# Side-chain substitutions in an antibody Fv modelled against a DUF3303 protein

The target was a DUF3303 domain-containing protein from the TACK group of archaea, represented by a sequence that may cover just one domain: MPTYIYFVLYKLKELSPEEEERARNEWEKITEEWPPEVRLIGVYDHAWGTEYNGIMVLESESMDSFTRFWKWFRDKVRWYVPETRTIIATKR

The binder was an antibody Fv, which began as: VH: QVQLVQSGAEVKKPGSSVKVSCKASGYNFIFRYMHWVRQAPGQGLEWIGVIDPNTGEAAYNQKFKGRATITADKSTSTAYMELSSLRSEDTAVYYCAREEPIPFFQFHYFDVWGQGTLVTVSS VL: QIQLTQSPSSLSASVGDRVTITCSASSSIEYLYWYQQKPGKAPKAWIYKTNRLLSGVPSRFSGSGSGTDYTLTISSLQPEDFATYYCQQHSNGLFTFGGGTKVEIK

Predicted starting complex, target first:
Amino acid sequence: MPTYIYFVLYKLKELSPEEEERARNEWEKITEEWPPEVRLIGVYDHAWGTEYNGIMVLESESMDSFTRFWKWFRDKVRWYVPETRTIIATKR
Amino acid sequence: QVQLVQSGAEVKKPGSSVKVSCKASGYNFIFRYMHWVRQAPGQGLEWIGVIDPNTGEAAYNQKFKGRATITADKSTSTAYMELSSLRSEDTAVYYCAREEPIPFFQFHYFDVWGQGTLVTVSS
Amino acid sequence: QIQLTQSPSSLSASVGDRVTITCSASSSIEYLYWYQQKPGKAPKAWIYKTNRLLSGVPSRFSGSGSGTDYTLTISSLQPEDFATYYCQQHSNGLFTFGGGTKVEIK
């Protein structure tokens, strides 16, 4: 089965220190509940050449797994990640 | 509750090696980089290196390249730092420390530290 | 590899004094981080991203700077601020600490 790679370009709301603390605490819970079918490869600052603030790279063997993950994940982070664009590729 | 628990103090002879362990609990081990930092008595903090526990890839302060080896075991949530060819100036407290990253904000600081492991190198 | 030079290496000041610690980088960096360490304890993260206080850090602490020159300021020194302060930077996955500044209360 092919491995799908997801390049998620994202924009961020500017956060106060208190909001950053909230996001950090929420991230701990997110990582505890993280589904093993979707792998976080990395998060990269600066998407130079675009209007986005960074890139999150994920992998899965199933687009269905990614779709379920993304709905769940987006609902938890949308209060400070207002815009994303996902580019999907297959790994050769 | 997040904890980093390190192995106990060691007394070593010059020329030998030491391997310090750091057991992580209370968080998902593969989602945070693990660092090693040392502090000689009465001296400042010195960064040794880092491992990505997910991939096993490590990077080192150039001062320690060739002598330090940092590894991680995902199955036990444990990181290790081995320092070879020990000298008296390697006498220090060795800390493991967790980096505070979240996927959308790059926080390159160490939010949770182990209790430290004293390594004494003497003849 | 980027070097961080802290100044002074130690200082003595009275309760209520304004204290300023400097950290200079050998080349330009994006953000600087500060740690407080008390004797016999592991360091604690204190200031992140140059000027943002971690939770529980008193508002008398502030950070500033850009490029190569950074400062930590304590506006009105208190007895509990007796500690050693370290700056830290990150560049390309590599980390360095400054040499530390020991703050003693007269």

The target site combined a charged helical face (E20, R24, E28, E32), a largely hydrophobic patch (Y10, L12, W27, M56, F73, Y80, V81) and a strand bearing V43, Y44 and D45. Binder residues are labelled heavy or light, and numbering is sequential along each chain rather than following an antibody scheme.

All structures and outcomes were computed by structure prediction, and binding was never measured. A script chose the substitutions, and each candidate was built from and compared with the baseline, the best design up to that point.

## 1. Heavy Y109P

After heavy Y109P, predicted affinity was about the same. This CDR-H3 tyrosine had only grazed target R24, and proline made no lasting contact, so there was apparently little to lose. The starting design remained the baseline.

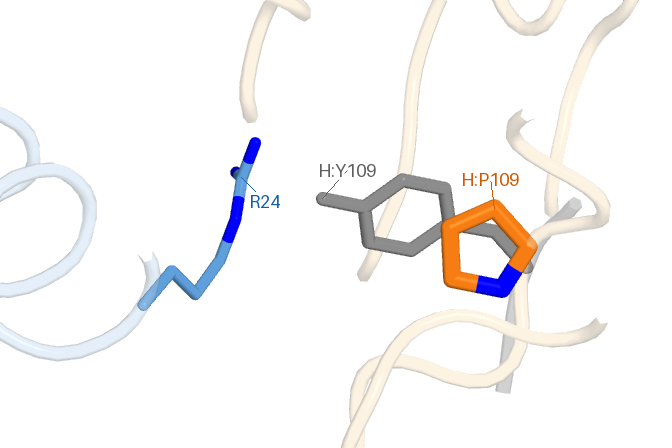
Heavy Y109P beside target R24, with the old side chain gray, the new one orange and the target blue. The close-ups each come from a single predicted structure, whose polar contacts are dashed; the description keeps to bonds found in a majority of the models.

## 2. Heavy Q106K

Of the baseline and the heavy Q106K variant, the better predicted binder was the variant. The CDR-H3 glutamine had brushed target V43 and D45, whereas lysine lay against D45 and formed a salt bridge with it. This charge pairing probably helped. Elsewhere, heavy Y109 gained a hydrogen bond to target R24, and light Y48 lost one to target E20. The substitution was carried forward.

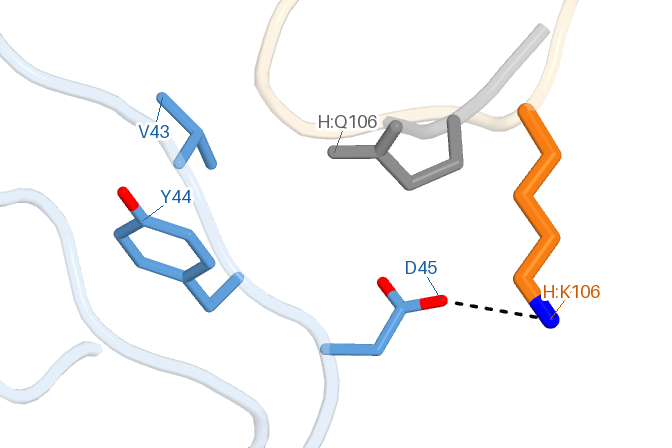
Heavy Q106K with target V43, Y44 and D45.

## 3. Heavy E100P + P103G

Heavy E100P + P103G raised predicted affinity greatly. Heavy E100 had paired with target R24 but also sat near the like-charged target E28, and proline removed both interactions. Glycine at heavy 103 only skimmed target W27 and V43, where proline had packed.

Meanwhile, heavy P101 settled against target E28 and T31, heavy N28 gained a backbone hydrogen bond to target E32, and heavy R98 lost its salt bridge to target E28. Relief of repulsion and a reseated CDR-H3 were plausible causes, although neither substitution was tested alone. Both entered the baseline.

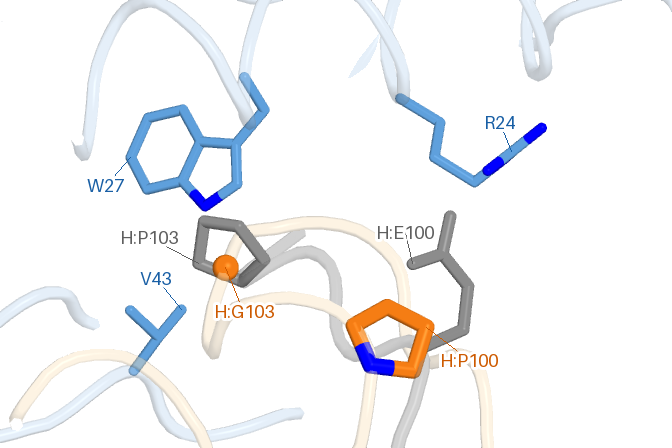
Heavy E100P + P103G with target R24, W27 and V43.

## 4. Heavy F107R + light R52N

After heavy F107R + light R52N, modelled affinity was essentially unchanged. The phenylalanine had rested on target E20 and R24, while the CDR-L2 arginine had touched target P17 and paired with E20. Neither replacement held a contact. New interactions of heavy F105 and the heavy K106 backbone with target R24 may have compensated. The pair was not retained.

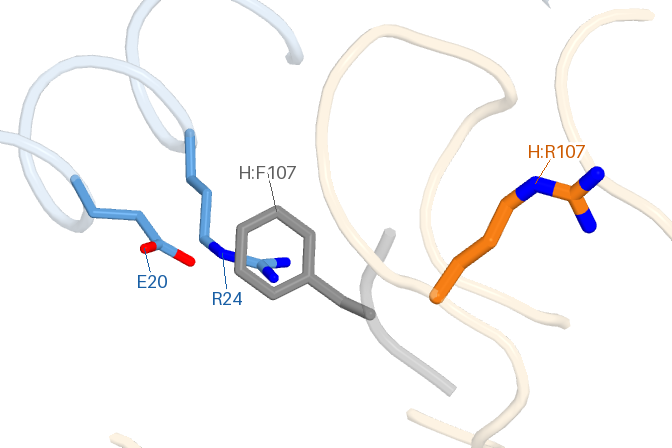
Heavy F107R with target E20 and R24.

## 5. Heavy A58T

Between the baseline and heavy A58T, neither was predicted to bind appreciably better. This CDR-H2 position had no persistent target contact with either side chain, which probably explained the indifference. The baseline stood.

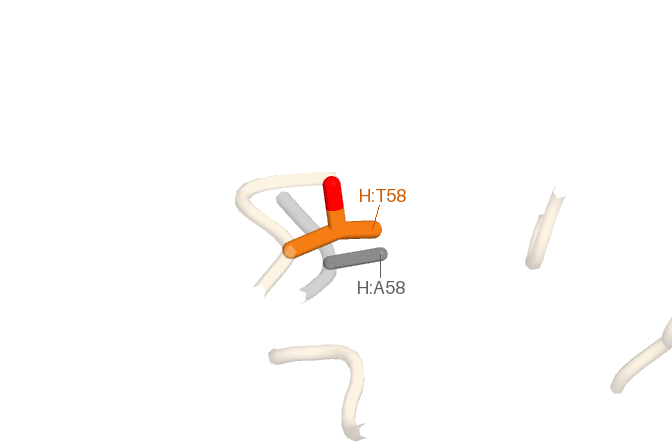
Heavy A58T, with no target residue near enough to be drawn.

## 6. Heavy E99Q + F107Y

The effect of heavy E99Q + F107Y was to raise predicted affinity. Tyrosine preserved the ring's packing against target E20 and R24 and, with its added hydroxyl, formed a hydrogen bond to E20. Heavy 99 made no stable contact before or after, but removing its charge might have suited the acidic helix. The contributions could not be separated, and both substitutions were kept.

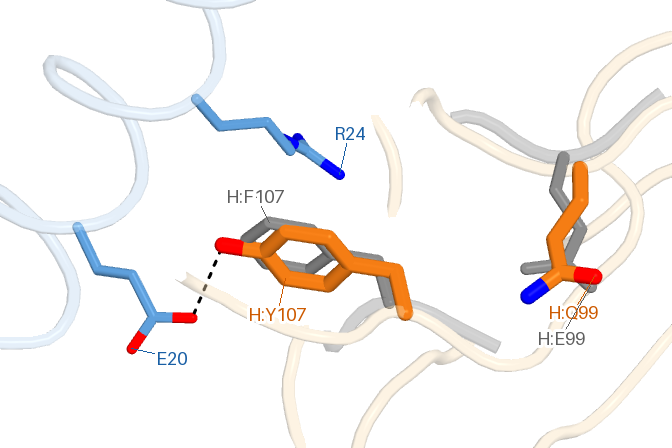
Heavy E99Q + F107Y with target E20 and R24.

## 7. Heavy P101L + K106Y

After heavy P101L + K106Y, computed affinity was much lower. Leucine kept proline's contact with target W27 but exchanged E28 for T31. The lysine had by now been packing against target D45 and hydrogen bonding to the V43 backbone; tyrosine packed against Y44 and D45 and bonded to the backbone of all three. Losing proline's rigidity, the positive charge or both may have outweighed these additions. Neither substitution was adopted.

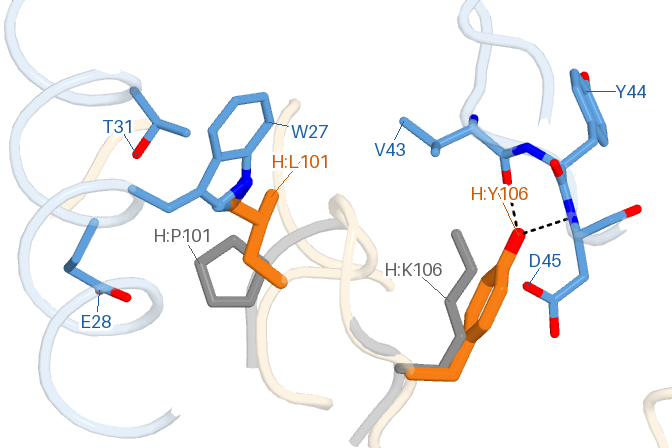
Heavy P101L + K106Y with target W27, E28, T31, V43, Y44 and D45.

## 8. Heavy F104M + Y107T

Of the baseline and heavy F104M + Y107T, the baseline was the better predicted binder and was retained. Methionine reached most of the hydrophobic patch that phenylalanine had occupied but missed target F73. Threonine still met target R24 but lacked tyrosine's packing and hydrogen bond with E20. The loss of either ring could have been responsible.

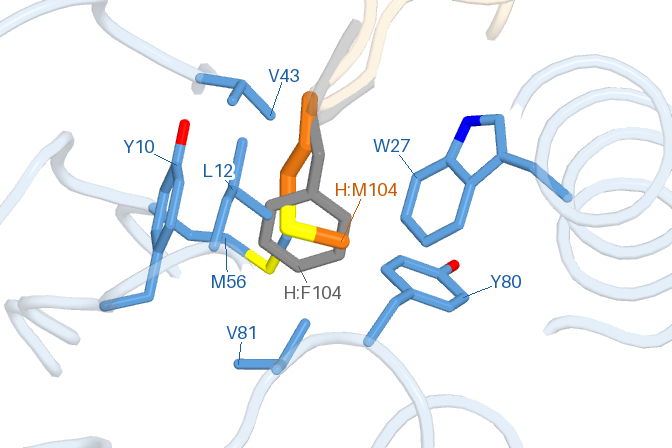
Heavy F104M with target Y10, L12, W27, V43, M56, Y80 and V81.

## 9. Light Y48E

Light Y48E left predicted affinity roughly unchanged. Glutamate turned this framework position's marginal contact with target R24 into a salt bridge, while heavy F105 and Y107 stopped packing against target E20. The gain and losses may have cancelled, and the substitution was set aside.

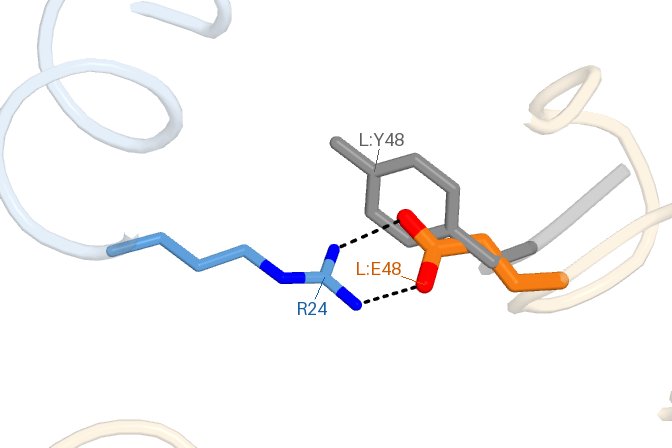
Light Y48E with target R24.

## 10. Heavy R32Y

After heavy R32Y, expected affinity was about the same. The CDR-H1 arginine's salt bridge with target E28 gave way to glancing contacts with E28 and T31, and light R52 gained packing against target P17. The bridge therefore seemed dispensable, though the baseline kept its arginine.

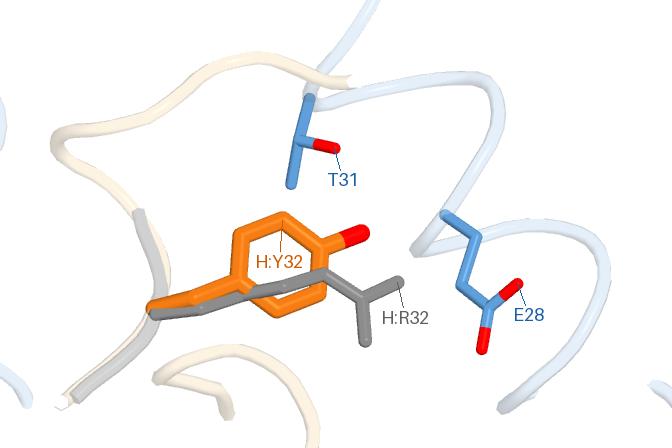
Heavy R32Y with target E28 and T31.

## 11. Heavy G103N + Y109S

Between the baseline and heavy G103N + Y109S, the better predicted binder was by far the baseline. Asparagine packed against target W27, which glycine had scarcely reached, and serine lost tyrosine's hydrogen bond to target R24. Heavy K106 and Y107 also lost their hydrogen bonds, suggesting a shift in CDR-H3 that either substitution might have caused. Both were discarded.

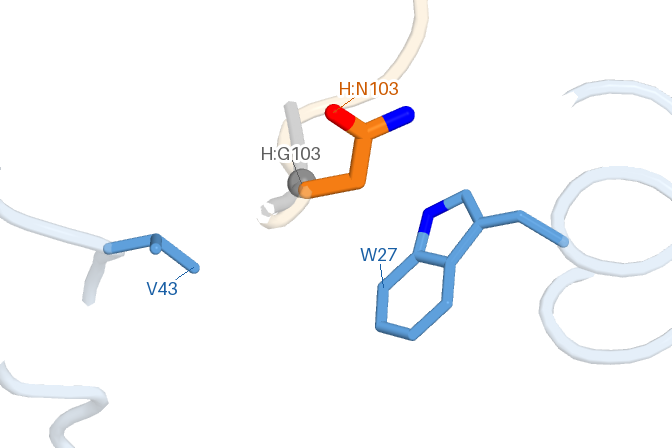
Heavy G103N with target W27 and V43.

## 12. Heavy N28H + light Y48D

Heavy N28H + light Y48D lowered predicted affinity. Histidine kept the backbone hydrogen bond to target E32 but lost asparagine's bond to the target T31 backbone. Aspartate formed a salt bridge with target R24, which tyrosine had only grazed. Since glutamate had made the same bridge without penalty, the histidine was the likelier cause, although it was not isolated. The baseline was unchanged.

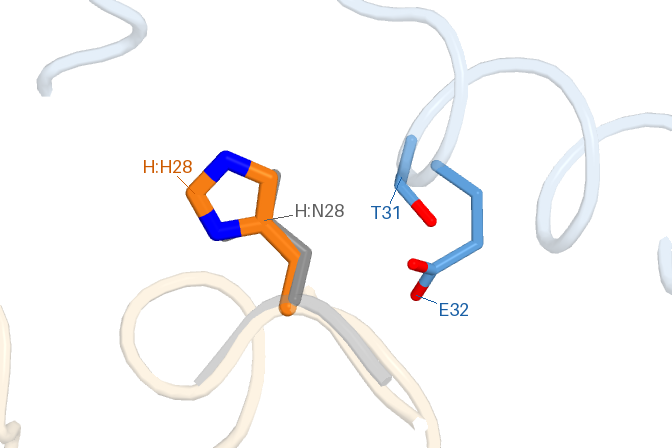
Heavy N28H with target T31 and E32.

## 13. Heavy F104N

After heavy F104N, predicted affinity was far lower. Phenylalanine had contacted target Y10, L12, W27, M56, F73, Y80 and V81, whereas asparagine reached only Y10 and L12. A small polar amide presumably could neither fill the hydrophobic patch nor repay the cost of leaving water. Phenylalanine was retained.

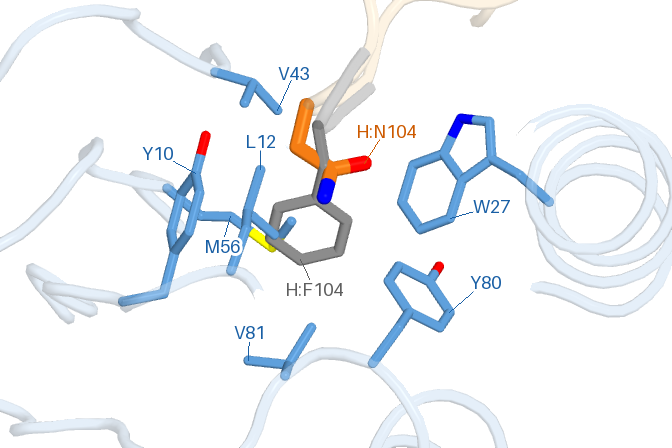
Heavy F104N with target Y10, L12, W27, V43, M56, Y80 and V81.

## 14. Heavy N28K + Y107D

Of the baseline and heavy N28K + Y107D, the baseline was predicted to bind better. Lysine traded asparagine's hydrogen bond to the target T31 backbone for bonds to the E32 and W34 backbone. Aspartate paired with target R24, but placed a negative charge beside target E20, where tyrosine had hydrogen bonded. Heavy F105 also left target L12 and L15. Repulsion and lost packing may both have contributed, and the pair was dropped.

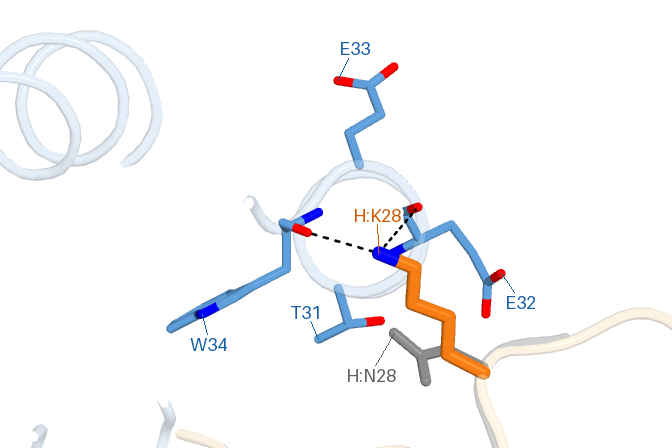
Heavy N28K with target T31, E32, E33 and W34.

## 15. Heavy R32L

The effect of heavy R32L was to lower modelled affinity. Leucine lost arginine's salt bridge to target E28 and made no lasting contact. Because tyrosine had lost that bridge without penalty, it was an insufficient explanation. The accompanying loss of hydrogen bonds from heavy N28 to target E32 and from heavy Y109 to target R24 may have mattered more. Arginine stayed.

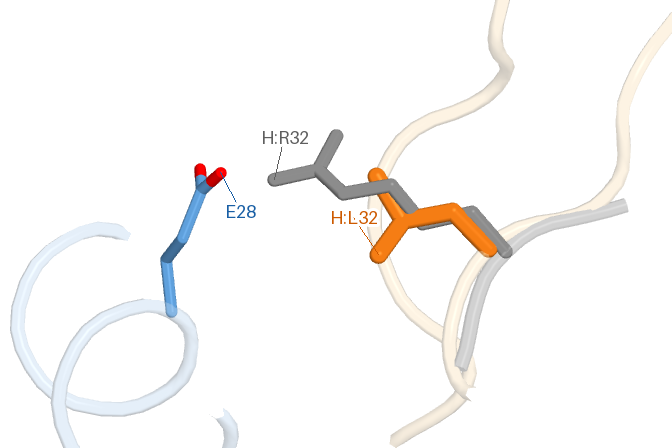
Heavy R32L with target E28.

## 16. Heavy F104L + Y107H

After heavy F104L + Y107H, computed affinity was much lower. Leucine kept target Y10, L12 and W27 but lost phenylalanine's contacts with M56, F73, Y80 and V81. Histidine stayed against target R24 without tyrosine's hold on E20. An underfilled patch was a likely contributor, though the histidine could have shared responsibility. Neither was carried forward.

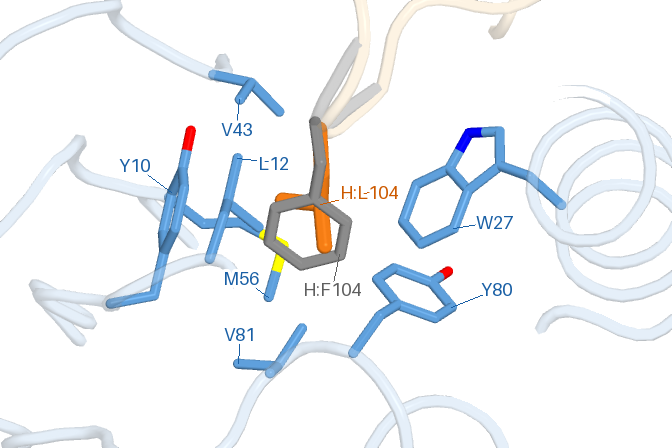
Heavy F104L with target Y10, L12, W27, V43, M56, Y80 and V81.

## The resulting design and the target's preferences

The best design was candidate 6, which carried heavy E99Q + E100P + P103G + Q106K + F107Y. Its interface was modelled with confidence, and it was predicted to bind far better than the starting Fv.

Its sequence was: VH: QVQLVQSGAEVKKPGSSVKVSCKASGYNFIFRYMHWVRQAPGQGLEWIGVIDPNTGEAAYNQKFKGRATITADKSTSTAYMELSSLRSEDTAVYYCARQPPIGFFKYHYFDVWGQGTLVTVSS VL: QIQLTQSPSSLSASVGDRVTITCSASSSIEYLYWYQQKPGKAPKAWIYKTNRLLSGVPSRFSGSGSGTDYTLTISSLQPEDFATYYCQQHSNGLFTFGGGTKVEIK

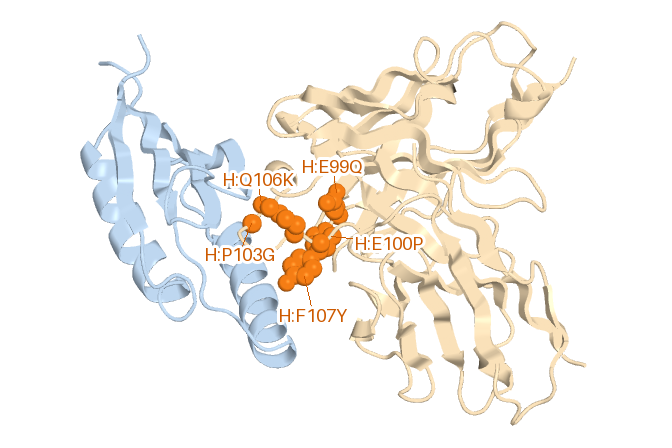
The final complex, with the target pale blue, the binder pale orange and the side chains that differ from the start as orange spheres.

The predictions favored an interface carried by CDR-H3, with a large aromatic side chain at heavy 104 filling the hydrophobic patch and heavy F105 beside it. They also favored lysine at heavy 106, near target D45. Evidence from paired substitutions supported tyrosine at heavy 107, spanning target E20 and R24, and a loop with neutral glutamine at heavy 99, prolines at 100 and 101 and glycine at 103. In CDR-H1, asparagine appeared preferable at heavy 28, and heavy 32 accepted arginine or tyrosine, both large and able to hydrogen bond.

The predictions argued against a small polar residue at heavy 104 and leucine at heavy 32, and less directly against aliphatic residues at heavy 104 and acidic CDR-H3 residues near target E20 or E28. Added contacts were not enough in themselves: no candidate that introduced a salt bridge to target R24 improved predicted affinity.